# Nanobody variants against a Psychrobacter helix-turn-helix regulator

The starting design is a nanobody that sits across the helices and an adjoining loop of its target, a helix-turn-helix transcriptional regulator from Psychrobacter. All structures and binding outcomes here are computed, not measured.

Target: MTTKEIKQIHDINPIGMMRAKQVLELVPFGRASLWKFAKSGQFPQPIRVTGGITAWRNQDVIDWLEAQSAANDAEV

Starting nanobody: QVQLQESGGGLVQPGGSLRLSCAASGFTFSYYNMYWVRQAPEKGLEWVSTIWARRNRAYYKDSVKGRFTVSRDNAKNTLYLQMNSLKPEDAAQYYCARQNPNIFSEDPYAYRGQGTQVTVSS

The predicted pose of the binder on its target:
């Protein structure tokens, strides 16, 4: 029960959604790569919400970050 | 060495179904996101579907959404693609690809097999 105090970079509510600006604060690449990777299936696909607004499910971003870390560790 | 072997392709009529399989070896299958990509004649590789190592979360190219279902069996080191309601535009060589951990690679699908041919004609 010490995890409550480790709520920084990856303490994202898994139920919510985030926009590209928020995603870019969490990933090691820029806006052009964000859209390229989403289009190529390397990054989670966004969801279109009302009015054509594009957002990502928080859980999908969390899962991507964890999977990338695991894959990088397996290469070492 | 990473090895991927696709199978299950064939000739099918429009509206028909096929199930592709991909046998994986030479790496810990459960650690990696997996892709299906395809290549039509004189075209580049086109992403079709991704299934993640975690939670088996799946993503699809818009044109196949609702028709294709990707799945994986980590105990059998096998990736599947169920293709329903096939259209002529789906005809291509289909490749199974393993996640490339280098997100900046110029070839994100470098770890892929030889592919299996899907042909859709009346």
């Amino acid at each position: 029960m010490t995890t409550k105090e480790i709520k920084q970079i990856h303490d994202i509510n898994p139920i919510g959604m985030m926009r590209a600006k928020q995603v870019l604060e969490l990933v090691p690449f820029g806006r052009a790569s964000l859209w390229k990777f989403a289009k190529s299936g390397q990054f989670p696909q966004p969801i279109r919400v009302t009015g054509g607004i594009t957002a990502w499910r928080n859980q999908d971003v969390i899962d991507w970050l964890e999977a990338q870390s695991a894959a990088n560790d397996a290469e070492v | 060495q990473v090895q991927l072997q696709e199978s299950g392709g064939g000739l099918v009529q429009p509206g028909g179904s096929l199930r592709l399989s991909c046998a994986a070896s030479g790496f810990t299958f459960s650690y990696y996101n997996m892709y299906w990509v395809r290549q039509a004649p004189e075209k580049g590789l086109e992403w079709v579907s991704t299934i993640w190592a975690r939670r088996n979360r799946a993503y699809y190219k818009d044109s196949v959404k609702g028709r294709f279902t990707v799945s994986r069996d980590n105990a059998k080191n096998t990736l599947y693609l169920q293709m329903n309601s096939l259209k002529p535009e789906d005809a291509a060589q289909y490749y199974c690809a393993r996640q490339n951990p280098n997100i900046f690679s110029e070839d994100p699908y470098a770890y892929r097999g030889q592919g299996t041919q899907v042909t859709v004609s009346s």

Numbering is sequential along each chain, with no antibody scheme. The binder's Trp47, Thr50 and Tyr59 follow the target from Ser40 to Gln45, while its Trp52 and Ile103 meet target Trp64. CDR2 arginines pair with the target's acidic Asp60, Asp63 and Glu66, and CDR1 and CDR3 reach target Ala71 and Glu75. This design is the current lead until a mutant outranks it.

## I103S

Binder Ile103, in CDR3, rests against target Trp64. With serine there, the mutant is predicted to bind worse and is dropped. Its placement is uncertain, but a small polar side chain probably cannot supply isoleucine's hydrophobic contact.

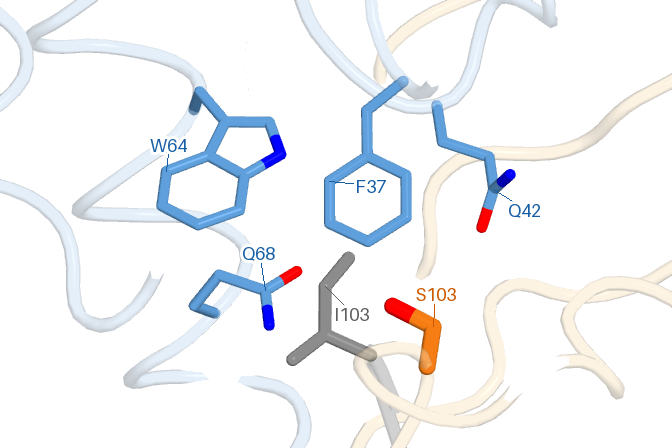
I103S near target Phe37 and Trp64, with the old side chain gray, the new one orange and target residues blue. Only one of the repeated predictions is pictured each time, with dashes for its possible hydrogen bonds; the discussion ignores those that don't recur across predictions.

## Y32D + R55Y

In CDR1, Tyr32 lies on target Ala71 and Ala74 and hydrogen-bonds to Glu75; in CDR2, Arg55 forms a salt bridge with target Asp63. Predicted affinity falls sharply, and neither replacement stays. No reliable pose emerges. Losing a salt bridge and bringing an acid near target Glu75 could both contribute.

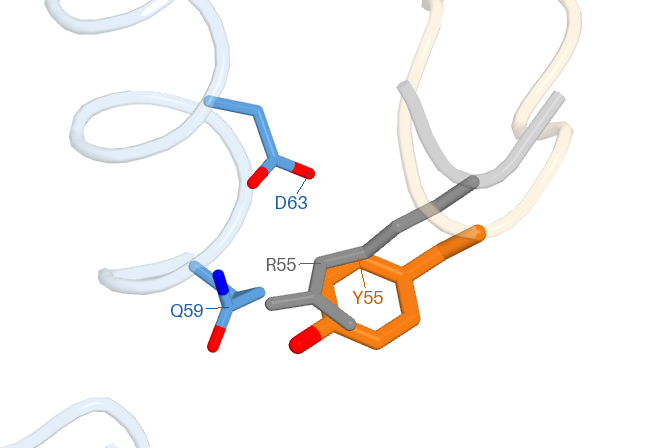
R55Y beside target Gln59 and Asp63.

## R54K + P101T

Arg54 of CDR2 pairs with target Asp63 and Glu66. Pro101 of CDR3 sits against target Ala71 and Glu75, its backbone hydrogen-bonded to Gln68. The prediction is about level, so the current lead stands. Lysine keeps the Glu66 bridge, while threonine preserves proline's contacts and adds hydrogen bonds to target Asn72 and Glu75.

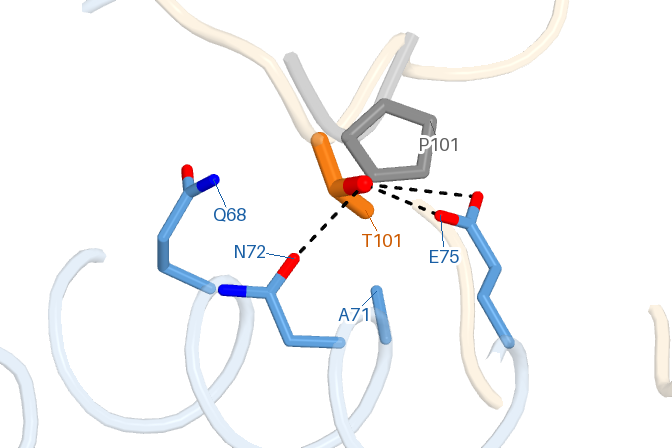
P101T among target Gln68, Ala71, Asn72 and Glu75.

## P101T

Binder Pro101, which contacts target Gln68, Ala71 and Glu75, now changes alone. Predicted affinity is essentially unchanged, and proline stays. Threonine holds the same contacts and hydrogen-bonds to Glu75, a bond that may only repay the cost of displacing water.

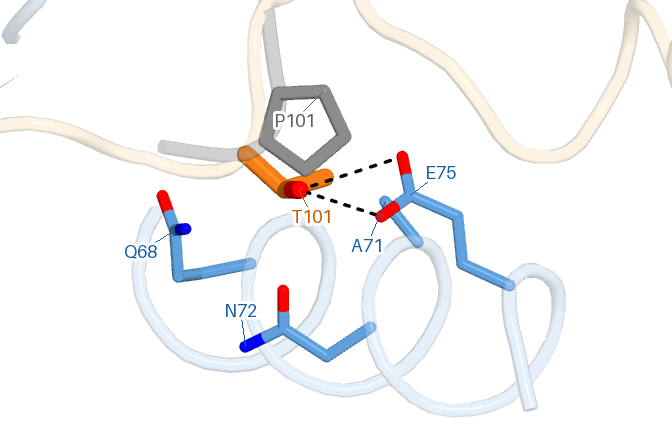
P101T with target Gln68, Ala71 and Glu75.

## N33W + Y59S

Asn33 of CDR1 only grazes target Ala67, while Tyr59 of CDR2 covers target Pro44 and Gln45 and hydrogen-bonds to Asp60. The pair gives a predicted gain and becomes the current lead. Tryptophan lies against target Trp64 and Ala67, whereas serine hardly reaches Gln45. The new nonpolar packing plausibly outweighs the lost tyrosine contacts, though neither replacement is tested alone.

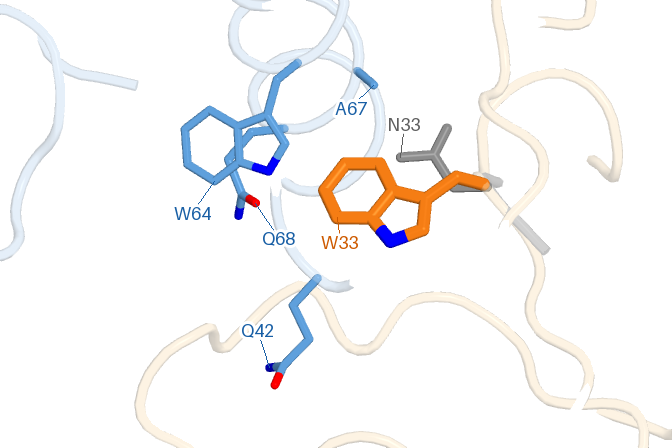
N33W near target Trp64 and Ala67.

## W33L + P108Y

Binder Trp33 contacts target Trp64 and Ala67, and Pro108 of CDR3 leans on target Gln42. This mutant comes out behind in the prediction and is set aside. Tyrosine still meets Gln42, but leucine only brushes the tryptophan's partners, suggesting that it is too small for the space.

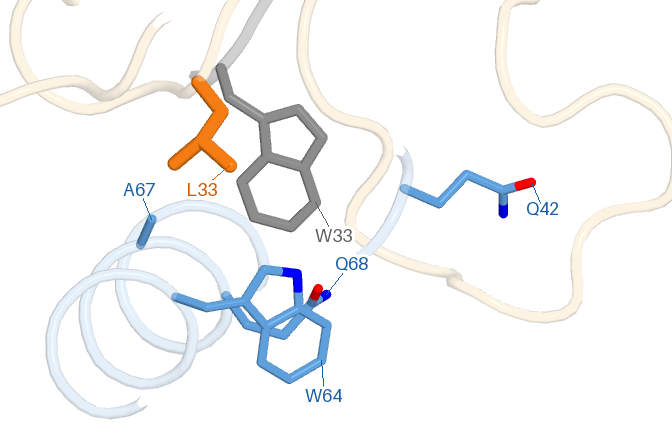
W33L near target Trp64 and Ala67.

## Y35L + R57I

Tyr35 of CDR1 rests on target Gln42. Binder Arg57, in CDR2, bridges to target Asp60 but also lies near the target's own Arg57. Predicted affinity rises, and both replacements join the current lead. Leucine skims target Ser40 and Gly41, isoleucine skims Asp60, and binder Trp52 gains contact with target Gly41 and Gln42. Relief of charge repulsion, more room against the loop, or both may be responsible.

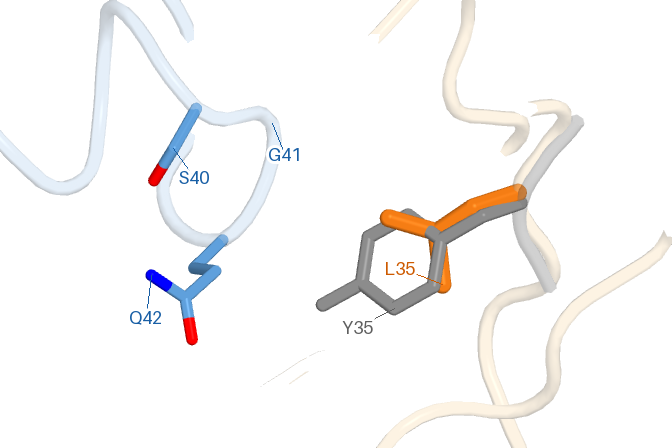
Y35L beside target Ser40, Gly41 and Gln42.

## S59N

In the current lead, binder Ser59 sits against target Gln45. The asparagine mutant is predicted to bind better and is carried forward. It keeps that contact and hydrogen-bonds to the Gln45 backbone, although binder Tyr60 loses its backbone bond to the same residue. The longer amide seems better placed to reach the loop's main chain.

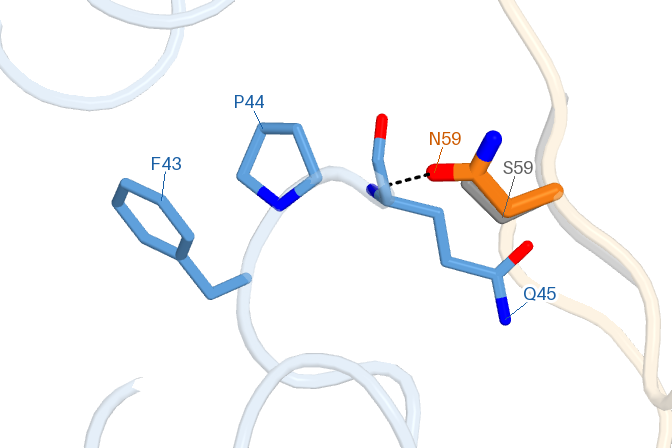
S59N beside target Phe43, Pro44 and Gln45.

## W52F + N59Y

Trp52 of CDR2 spans target Gly41 through Pro44 and Trp64, while binder Asn59 holds the backbone of target Gln45. The predicted loss is large, and the pair is dropped. Phenylalanine lies against target Asp60 and Asp63 instead, and tyrosine resumes its starting contacts. Losing the ring that joins loop to helix is a likely cause, but the asparagine's bond is gone too.

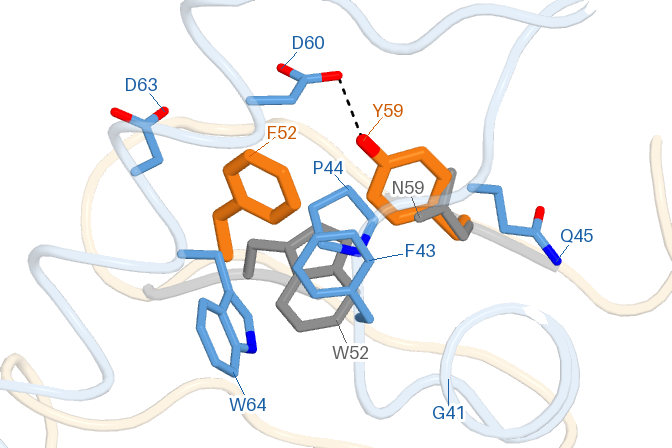
W52F + N59Y around target Pro44, Gln45, Asp60 and Trp64.

## P101I

Isoleucine replaces binder Pro101 against target Gln68, Ala71 and Glu75. Predicted affinity is much lower, so proline remains. The local contacts survive and extend to target Asn72, which does not explain the result. Binder Trp52, Arg54 and Phe104 lose some packing, hinting at a wider shift in fit.

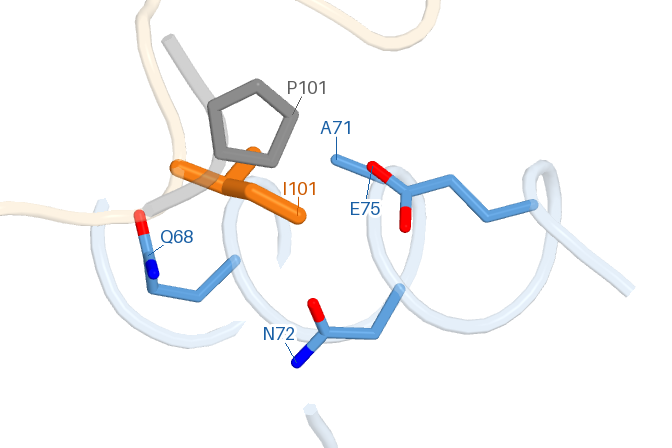
P101I among target Gln68, Ala71, Asn72 and Glu75.

## Y32P + Y109P

Binder Tyr32 lies on target Ala71, and Tyr109 of CDR3 hydrogen-bonds to the backbone of target Ser40. The mutant comes out far behind in the prediction and is discarded. It has no dependable pose. Prolines remove the aromatic side chains and restrict the backbone, which may distort either loop.

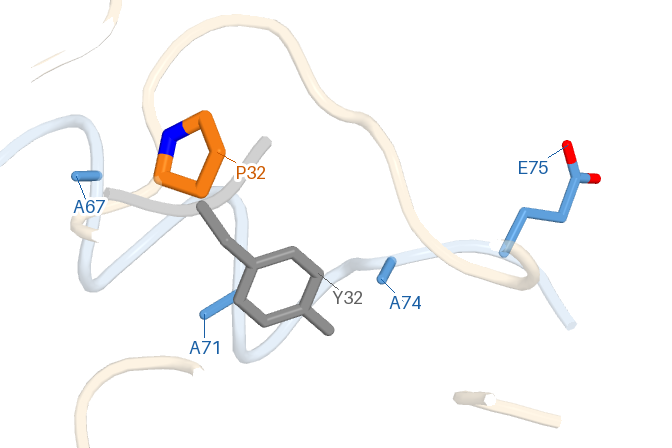
Y32P near target Ala71, Ala74 and Glu75.

## W33P + W52Y

Both binder tryptophans touch target Trp64, with Trp33 also reaching target Ala67 and Trp52 the target loop. Predicted affinity falls steeply, and both tryptophans stay. The pose is too uncertain to read, though smaller rings and a constrained CDR1 could undo the packing around Trp64.

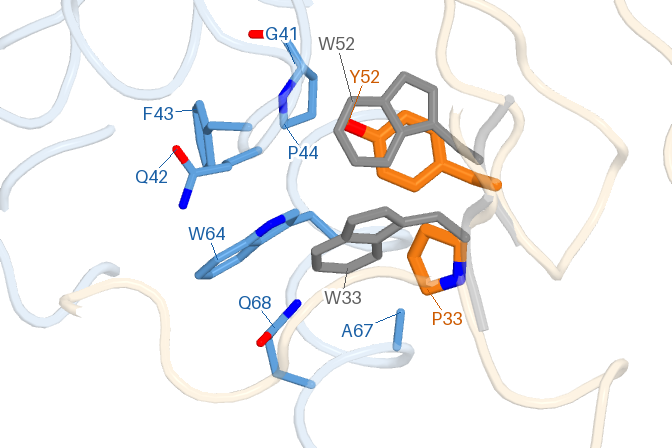
W33P + W52Y around target Pro44, Trp64 and Ala67.

## W33V + R55K

Binder Trp33 covers target Trp64 and Ala67; binder Arg55 lies along target Gln59 and bridges to Asp60 and Asp63. A large predicted loss leaves the current lead in place. Valine scarcely reaches Ala67, and lysine forms neither salt bridge despite its charge. Both side chains may lack the necessary reach.

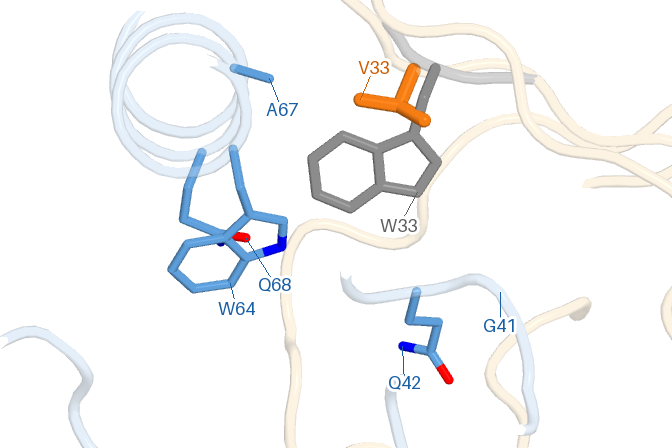
W33V near target Trp64 and Ala67.

## Q99L + F104L

In CDR3, Gln99 hydrogen-bonds to target Gln68 and Phe104 rests on target Pro28. This mutant is predicted to bind much worse and is not kept. Binder Leu99 meets target Gln42 instead, Leu104 only grazes target Pro28 and Phe29, and binder Trp52 slips off target Trp64. The original pair may help hold the wider interface in register.

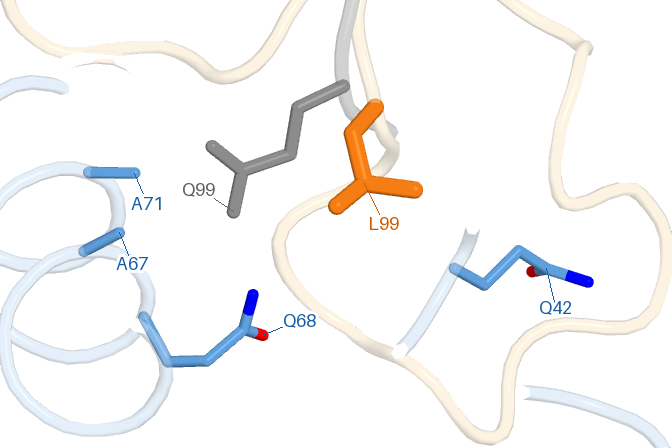
Q99L near target Gln42 and Gln68.

## W52F + A53M

Binder Trp52 joins the target loop to target Trp64, while its CDR2 neighbour Ala53 just brushes target Ala67. Predicted affinity is far lower, and the pair is rejected. Methionine gains packing on Ala67, but phenylalanine retains only target Pro44. Reduced ring area would fit the other losses involving position 52, although each includes a second replacement.

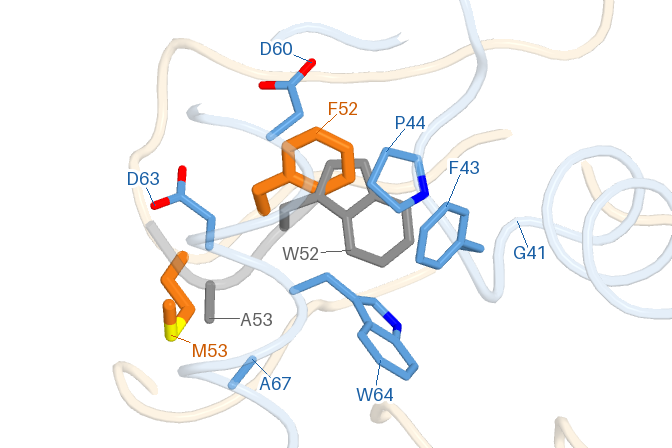
W52F + A53M around target Pro44, Trp64 and Ala67.

## R54K

Binder Arg54 lies against target Asp63 and forms a salt bridge with Glu66. The prediction hardly moves with lysine, and the current lead keeps arginine. Both interactions persist, suggesting that either long, positive side chain serves here.

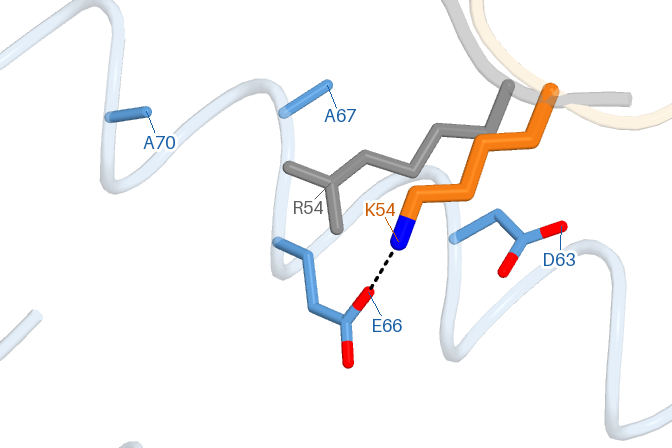
R54K beside target Asp63 and Glu66.

## R55T + P101F

Binder Arg55 pairs with target Asp60 and Asp63, and binder Pro101 fits against target Ala71 and Glu75. The result is a large predicted loss, so neither replacement is retained. The complex cannot be placed reliably. Lost charge pairing and a bulky ring against the helix are both plausible causes.

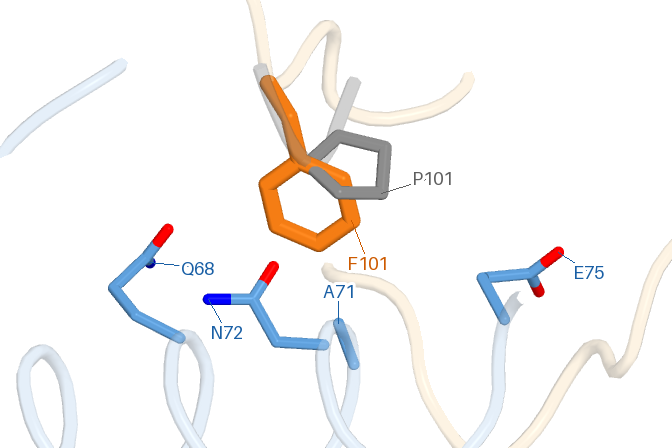
P101F near target Gln68, Ala71 and Glu75.

## L35H + P101Q

Binder Leu35 lightly touches target Ser40 and Gly41, while the backbone of binder Pro101 bonds to target Gln68. The mutant finishes far behind in the prediction and is dropped. Histidine makes little contact, and glutamine trades the Gln68 bond for one to the backbone of target Ala67. Binder Trp33 and Trp52 both change partners, suggesting a disturbed fit.

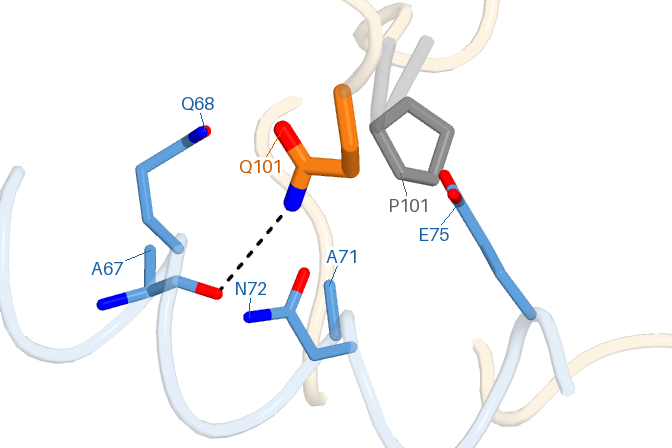
P101Q near target Ala67, Gln68 and Ala71.

## I103L + P108T

Binder Ile103 nestles against target Phe37 and Trp64, and binder Pro108 against target Gln42. Predicted affinity falls, leaving the current lead unchanged. Leucine additionally reaches target Phe29 and Gln68, and threonine keeps Gln42, so local contacts offer no clear explanation. Packing lost by binder Trp47, Thr50 and Phe104 may matter.

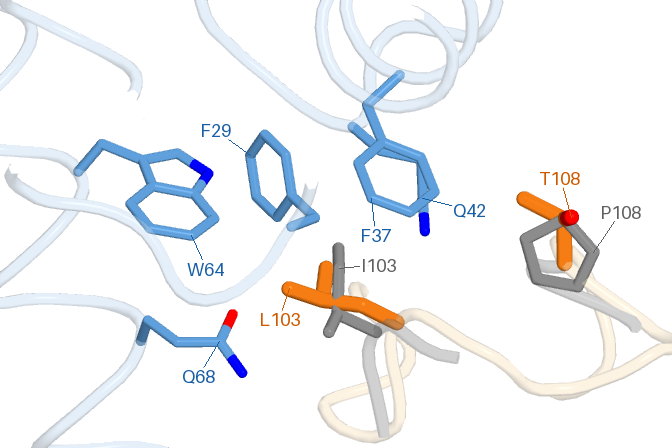
I103L + P108T around target Phe37, Gln42 and Trp64.

## N33W + Y35L + R57I + Y59N

The best design overall carries these replacements, with position 59 passing through serine on the way. It is predicted to bind far better than the start, and its interface is modelled with confidence.

Final nanobody: QVQLQESGGGLVQPGGSLRLSCAASGFTFSYYWMLWVRQAPEKGLEWVSTIWARRNIANYKDSVKGRFTVSRDNAKNTLYLQMNSLKPEDAAQYYCARQNPNIFSEDPYAYRGQGTQVTVSS

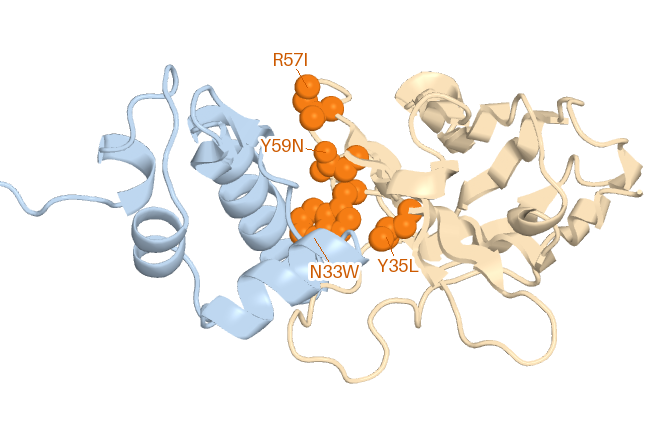
The final complex, with the target pale blue, the binder pale orange and side chains that differ from the start as orange spheres.

The predictions favor large nonpolar side chains around target Trp64: tryptophans at binder positions 33 and 52, supported by Ile103. Along the target loop, they favor hydrogen bonds to the backbone, supplied by binder Thr50 and Asn59, with Tyr109 bonding just beside it. The target's acids suit arginine at binder position 55 and either arginine or lysine at 54. Binder Leu35 and Ile57 are favored as a pair, perhaps because they leave room and avoid repelling target Arg57. Against the helix bearing target Gln68, the favored design keeps binder Gln99 and Pro101, and threonine is tolerated at 101 in the starting design.

The predictions argue against shrinking the interface tryptophans at 33 and 52, replacing binder Arg55, putting larger residues at 101, or exchanging the tyrosines at 32 and 109 for prolines. Much of this evidence comes from paired replacements, so individual contributions remain uncertain. Added local contacts are a poor guide when packing elsewhere is lost.